Mutating a minibinder against a succinylglutamate desuccinylase/aspartoacylase domain protein

The starting design was a helical minibinder of 92 residues that rested its second helix mainly against loops of the target, with support from its first helix. The target was a succinylglutamate desuccinylase/aspartoacylase catalytic domain-containing protein from Pseudomonadota. All structures and outcomes here come from computed predictions of the interface, not from measurements.

Target sequence: MSLSTVWTEVDLEAPGRQVGFIRVEHSVHRSAYGTIALPFAVFANGSGPTILLMAGSHGDEYEGQLALTRLIRTLDVSRIRGRILVLPAANQPAVKAGRRTSPLDNGNLNRSFGDRFADTPTGQIAAFITEELLARCDVFLDLHSGGSSLDHIPCSYADLGTDRSMAQRTFAALEAMNAPLSWAQAGCPEGPVAGRAAVRKRVMHLSGEFGGGGRLDHGALDVAERCIYRLLDHLDILEMEEKWRADIRTRFVFNSQEHFIYAPQEGVFEPLARLGETVEAGQLAGYLHRPELPMDPPVEIRFKAEGTVAVIRSMGRSEQGDCLFQLLGETRREEILEMMESMP

Starting binder sequence: GFTKDDLDELVELLDAVYDELKKKDPKKARQLSKAYYALKRAVRAALDGGDDDEVQAALKEFAEAFKPFRDSREEGSEAIERLGAFLKKHLS

Predicted starting complex, target first:
């Protein structure tokens, strides 16, 4: 038997509450036999599905990290039907640094899935999540935010895959999460993201963007917690509290390439639109200013399509190519249902 | 063994039956929950290139848990009848 460079002391099969670590070998000057220790909890009781709840793929996305940290501290395992795997700080070095990528290898965890034999710490974490955690799961919920550079309106997301039955079950779960915006996507290309790793393992993939701007937003945290507990209730893993039961009118959304607005050059970004605003194609979205060249007029930024402003750059200074805005177009529930009916 | 078509059919039948039972009586459906999820995981492993011996074992466990729903005199659905036939075909 070969020793693994990534392991856990947590018994994934044992009933009850366990809190421990997933460990990555890490031999460096500070410690020759050290580890990167990813906090990890398992709650198992009775019978039911297995779900992985994950946050901290990017270290500067705080609402999911806090929601899962609170869940670990407060969850009563005797009320669970099934198994909940909780990974509140998946890219632990990035989480510790408060950065999108790991300072150890510059790795973006959500660009590191798909290489079972990765030799970087970030790649090894992605491989372990795929081969050891997702292989045991029925459902995967991956919690994100706009991080340091983007403010994101709270939005749940589902990769519907290509199988009609799984897509319909995934959409039902997305509906149950009942976020203000619900984004169901079909035809996702293959790639090194966690969602595609889950789909390849035949695991229901759900996700969301909850807040941003390099801070913790209580409203977005509330939505993230709502989505978590409503999903657990939908799956019959844990009855939700009454405060989460009231339905809100979700808006079903989609994206296309013209919804993204990128900075054509560097400058100080002045947005003229707000999160949640409905805008039209050609509408003035903002300006890029160059204070170092004060006689130059600003560059006008205009939306290329109609939609709801879902993302605004939160950092004041921008470089050419930075994302300034992302819109989401609205669609109807009926159109999503028809799309799924056409799947094999 | 099981063909890929057998495994695909089994998953469709399992999901249809379990969803129906959850809608009618979620507490009663919970009695089937352990066997249902265990069987689905076994099928997923087999479809991923694994051995289907675990499917056979999990199917036996499921069939035992399913007996009260199969033998009920309440209105039987087409899905329940089809799953019963699948079990009879593959466990005899």
């Amino acid at each position: 038997m070969s020793l693994s460079t990534v392991w856990t002391e947590v018994d994934l099969e044992a009933p009850g509450r366990q809190v421990g670590f997933i460990r990555v070998e890490h031999s460096v000057h500070r410690s020759a036999y050290g580890t990167i220790a990813l906090p990890f909890a398992v709650f198992a009781n009775g019978s039911g599905p297995t779900i992985l709840l994950m946050a901290g793929s990017h270290g500067d996305e705080y609402e999911g990290q806090l929601a899962l940290t609170r869940l670990i501290r407060t969850l009563d395992v005797s009320r669970i039907r099934g198994r909940i795997l909780v990974l509140p700080a998946a890219n632990q070095p990035a989480v510790k640094a408060g950065r999108r990528t790991s300072p150890l290898d510059n790795g973006n965890l959500n660009r590191s899935f798909g290489d079972r034999f990765a030799d970087t710490p970030t790649g090894q974490i992605a491989a372990f999540i795929t081969e050891e955690l997702l292989a045991r799961c029925d459902v995967f919920l991956d919690l994100h935010s706009g991080g340091s550079s983007l403010d994101h309106i709270p939005c749940s997301y589902a990769d519907l895959g290509t199988d009609r039955s799984m897509a319909q079950r995934t959409f039902a779960a997305l509906e149950a999460m009942n976020a203000p915006l619900s984004w169901a996507q079909a035809g996702c290309p293959e790639g090194p993201v966690a969602g595609r790793a889950a789909v390849r393992k035949r695991v229901m993939h759900l996700s969301g963007e909850f807040g941003g701007g390099g801070r913790l937003d209580h409203g977005a945290l509330d939505v993230a917690e709502r989505c978590i507990y409503r999903l657990l209730d939908h799956l019959d893993i844990l009855e939700m509290e009454e405060k989460w039961r009231a339905d809100i009118r979700t808006r079903f959304v989609f994206n296309s390439q013209e919804h993204f607005i990128y900075a054509p050059q560097e400058g100080v970004f002045e947005p003229l639109a707000r999160l949640g605003e409905t805008v039209e194609a050609g509408q003035l979205a903002g300006y890029l200013h160059r204070p170092e060249l004060p006689m130059d007029p600003p560059v006008e930024i205009r939306f290329k399509a109609e939609g709801t402003v879902a993302v605004i750059r939160s950092m004041g200074r921008s470089e050419q190519g930075d994302c300034l805005f992302q819109l989401l177009g609205e669609t109807r529930r009926e159109e999503i249902l028809e799309m799924m009916e056409s799947m094999p | 063994g099981f063909t890929k078509d057998d495994l695909d059919e089994l998953v469709e039948l399992l999901d249809a039956v379990y969803d129906e039972l959850k809608k009618k009586d979620p507490k009663k459906a919970r009695q089937l929950s352990k066997a249902y999820y265990a069987l689905k995981r076994a099928v997923r492993a087999a479809l991923d290139g694994g051995d289907d011996d675990e499917v056979q074992a999990a199917l036996k466990e499921f069939a035992e848990a399913f007996k009260p729903f199969r033998d009920s005199r309440e209105e039987g659905s087409e899905a329940i009848e089809r799953l019963g036939a699948f079990l009879k075909k593959h466990l005899s």

On binder helix 2, Y37 lay against target G48, P49 and D138, while R30, R41 and D48 formed salt bridges with target D236, D138 and R202, respectively. Binder R44 hydrogen-bonded to the backbone of target A135 and C137. From helix 1, D15 and D19 met target R169. Each round mutated the working design, meaning the best design found up to that point.

Round 1. The binder was changed from L to F at position 47 and from E to A at position 64. L47 on helix 2 had leaned on target R202, while E64 on helix 3 had no lasting contact. The variant was expected to be a much stronger binder and became the working design. F47 still met R202, and A64 stayed off the target. An aromatic ring may suit the flat guanidinium group of arginine, but neither mutation was tested alone.

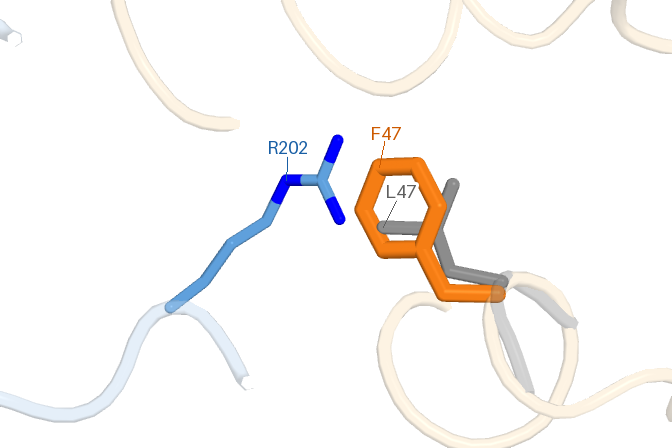
L to F at position 47 beside target R202, with the old binder overlaid on the new pose, the old side chain gray, the new one orange and the target residue blue. These views use one predicted model apiece and draw its polar contacts as dashes; some don't hold up in repeat predictions, and the text doesn't count them.

Round 2. The mutation was P to K at position 26, a helix 2 site that had made no consistent contact. The result was expected to be a stronger binder and was carried forward. K26 reached target D236, and binder Y37 recovered its initial packing against target D138. A positive charge near the aspartate may have helped, as may the removal of proline's backbone constraint.

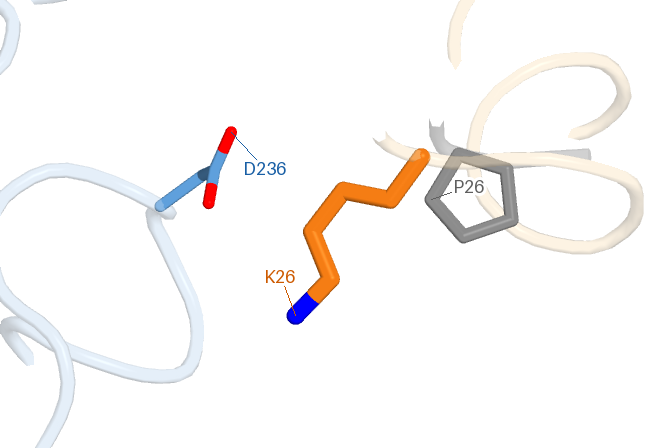
P to K at position 26, with target D236.

Round 3. Y to I at position 37 was paired with R to K at position 70. Y37 had covered target G48, P49 and D138, whereas R70 on helix 3 lay outside the interface. A much weaker binder was expected, and the pair was discarded. The variant could not be placed reliably on the target. Branched isoleucine probably could not replace a flat ring against the loop, though K70 may have contributed.

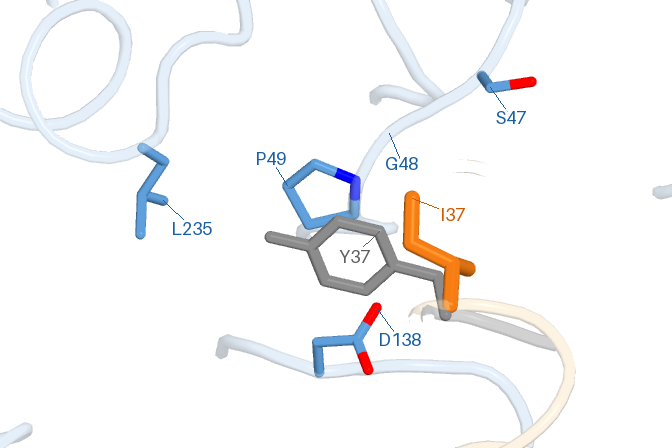
Y to I at position 37, overlaid on the earlier pose near target G48, P49 and D138.

Round 4. This round combined D to N at position 15 with S to T at position 33. D15 had formed a salt bridge with target R169, and S33 on helix 2 had grazed target S47 and G48. The variant was expected to be a far weaker binder and was dropped. No dependable binding arrangement emerged. Loss of the negative charge facing R169 is one possible cause, and a poor fit of branched threonine is another.

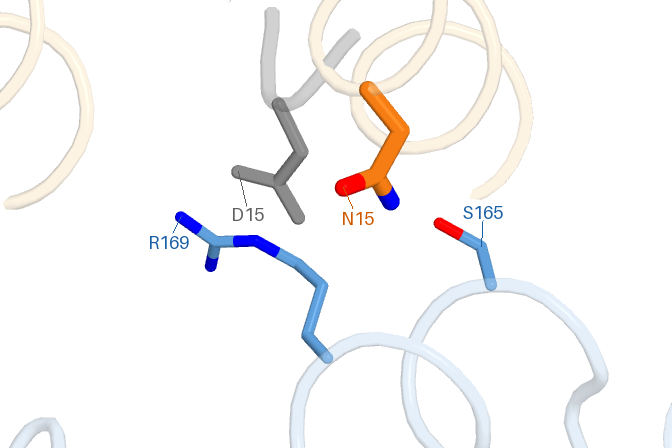
D to N at position 15, overlaid on the earlier pose near target S165 and R169.

Round 5. Helix 2 received R to L at position 44 and F to D at position 47. R44 had bonded to the backbone of target C137 and paired with target D138, while F47 had rested on target R202. The prediction was for a much weaker binder, so the working design stood. The variant's placement was uncertain. Leucine cannot make arginine's polar bonds and aspartate lacks a broad packing face, so either loss could have been responsible.

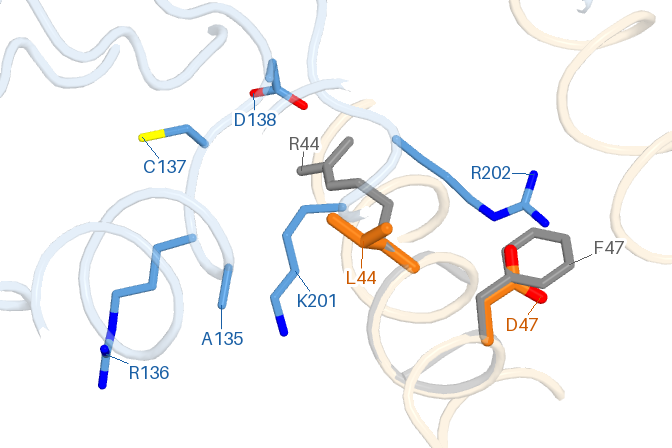
R to L at position 44 and F to D at position 47, overlaid on the earlier pose near target C137, D138 and R202.

Round 6. The mutations were S to N at position 33 and Y to F at position 37. S33 had only brushed target S47 and G48, and Y37 had lain over target G48, P49 and D138. Expected to be a stronger binder, this variant became the working design. N33 settled against S47 and hydrogen-bonded to its backbone, while F37 kept the ring's contacts. The longer reach of asparagine offered a plausible explanation, although this round alone could not separate the mutations.

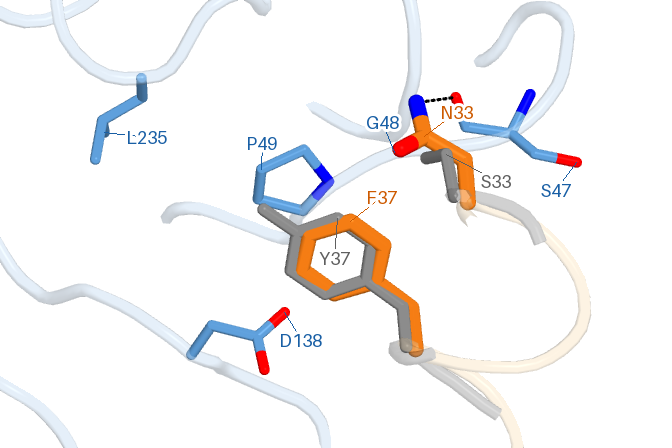
S to N at position 33 and Y to F at position 37, with target S47, G48, P49 and D138.

Round 7. A to E at position 16 altered a helix 1 residue with no regular target partner. Predicted binding was about the same, and alanine was retained. E16 found no partner either, which probably explains why the added charge mattered little.

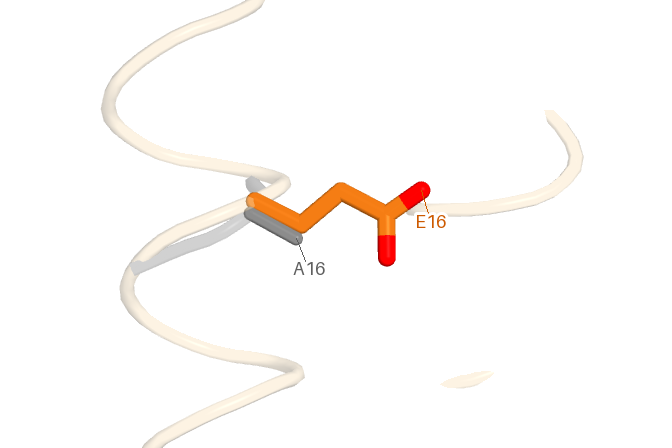
A to E at position 16, with no target residue near enough to be drawn.

Round 8. R to K at position 30 came with N to T at position 33. R30 had paired with target D236 and lain against target R81 despite their like charges, and N33 had bonded to the backbone of target S47. A far weaker binder was expected, and neither mutation was kept. K30 lost hold of the target, and T33 touched S47 without the hydrogen bond. Among other shifts, binder F37 and R44 stopped packing against target D138. New salt bridges from binder K22 to target D236 and binder K40 to target D138 apparently did not make up for the reach lost with the shorter side chains.

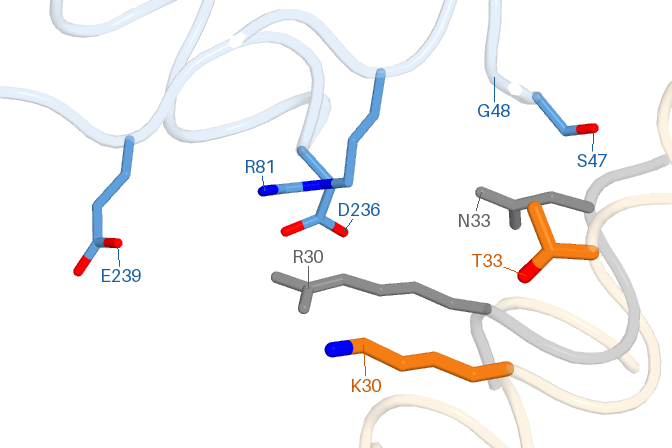
R to K at position 30 and N to T at position 33, with target S47, R81 and D236.

Round 9. The binder took E to I at position 12 and F to V at position 37. E12 on helix 1 had skimmed target S165, and F37 had covered target G48, P49 and D138. The variant was expected to be a much weaker binder and was set aside. It had no well-defined position on the target. Valine may have been too small to replace the ring, although an effect of I12 could not be excluded.

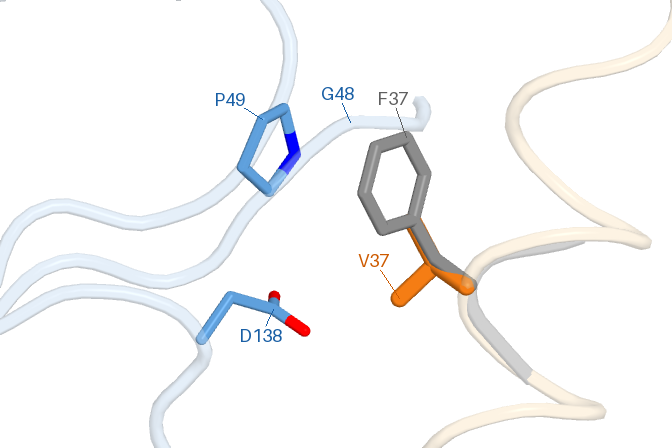
F to V at position 37, overlaid on the earlier pose near target G48, P49 and D138.

Round 10. R to Y at position 41 was combined with F to W at position 47. By now R41 made only glancing contact with target T50 and R136, while F47 lay on target R202. The expected binding strength was essentially unchanged, and the working design stayed. Y41 hydrogen-bonded to target E13 and lay against it and R136, and W47 remained on R202. Binder R44 gained bonds to the backbone of target K201 and R202, but it and F37 lost packing against target D138. The gains and losses may have cancelled.

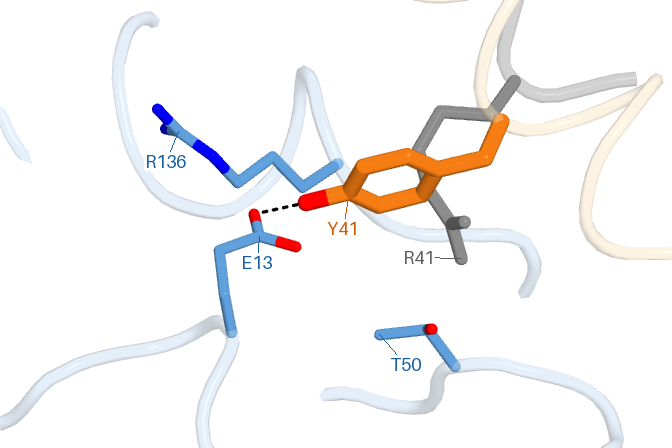
R to Y at position 41, with target E13, T50 and R136.

Round 11. F to Y at position 37 restored the original residue where F37 had met target G48, P49 and D138. A comparable binder was expected, so F37 stayed. Tyrosine made the same contacts, suggesting that the hydroxyl mattered little and that the gain in round 6 came mainly from N33.

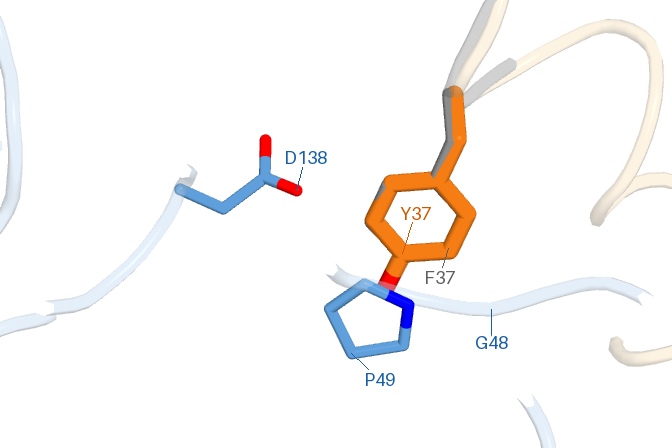
F to Y at position 37, with target G48, P49 and D138.

Round 12. F to R at position 37 was tried with F to D at position 47. The first ring had covered target G48, P49 and D138, and the second had faced target R202. This variant was expected to be a much weaker binder and was not adopted. No reliable complex was obtained. Although the new charges were opposite to those of D138 and R202, charge apparently could not replace ring packing at one or both sites.

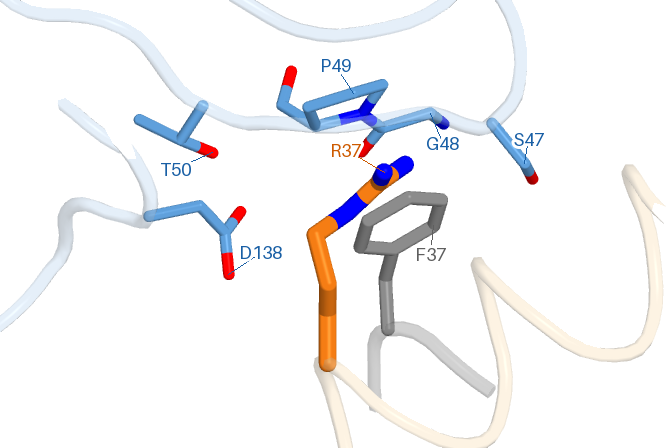
F to R at position 37, overlaid on the earlier pose near target G48, P49 and D138.

Round 13. The mutations were F to D at position 37 and K to E at position 40. F37 had rested on target G48, P49 and D138, and K40 on helix 2 had sat near the like charge of target R169. The expectation was a far weaker binder, and both were rejected. With the placement unresolved, a likely reading is that D37 lost the ring packing and repelled D138, masking any benefit E40 might have offered.

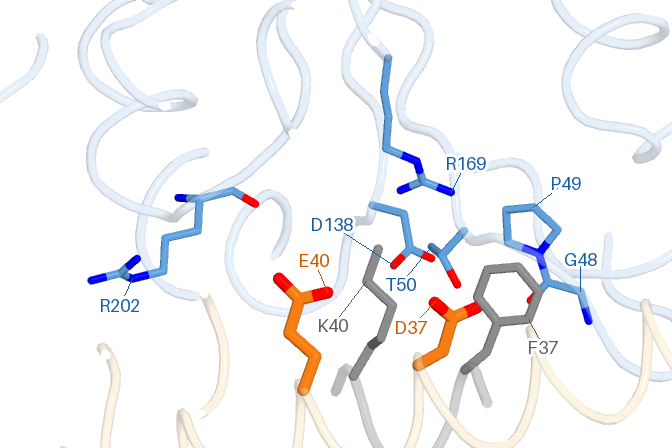
F to D at position 37 and K to E at position 40, overlaid on the earlier pose near target P49, D138 and R169.

Round 14. Y to E at position 36 replaced a helix 2 residue that had hydrogen-bonded to target R169. This mutation alone was expected to give a much weaker binder, and tyrosine was kept. The variant had no convincing position on the target. Glutamate can pair with arginine, but here it probably lacked the reach and bulk of tyrosine.

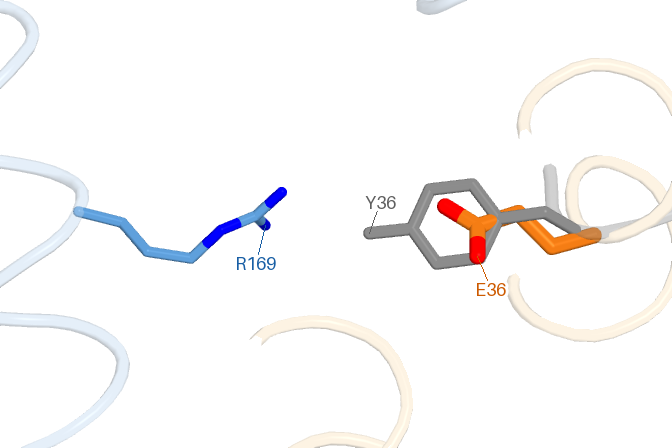
Y to E at position 36, overlaid on the earlier pose near target R169.

The best design was that of round 6, which was expected to be a much stronger binder than the start. It carried K26, N33, F37, F47 and A64.

Final binder sequence: GFTKDDLDELVELLDAVYDELKKKDKKKARQLNKAYFALKRAVRAAFDGGDDDEVQAALKEFAAAFKPFRDSREEGSEAIERLGAFLKKHLS

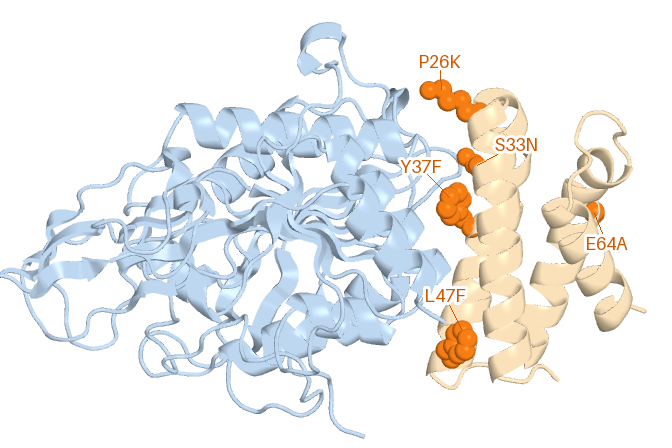
The final complex, with the target pale blue, the binder pale orange and side chains that differ from the start as orange spheres.

For this target, the predictions favored a binder helix bearing aromatic rings: F or Y at position 37 over target G48, P49 and D138, and F, or possibly W, at position 47 against target R202. Around these they favored polar side chains with enough reach, namely N33 for the backbone of target S47, R44 for target C137 and D138, and R30 for target D236. Binder Y36, D15 and D19 surrounded target R169, while binder D8 and D48 paired with target R202 and K201, respectively. Binder K26 was also favored, although its contact did not persist in the final model.

The predictions argued against trading the rings at positions 36, 37 and 47 for charges, even apparently complementary ones. They also disfavored variants with branched aliphatic residues at position 37, threonine at position 33, or replacements for D15, R30 or R44. Apart from position 36, these cautions rest on paired mutations.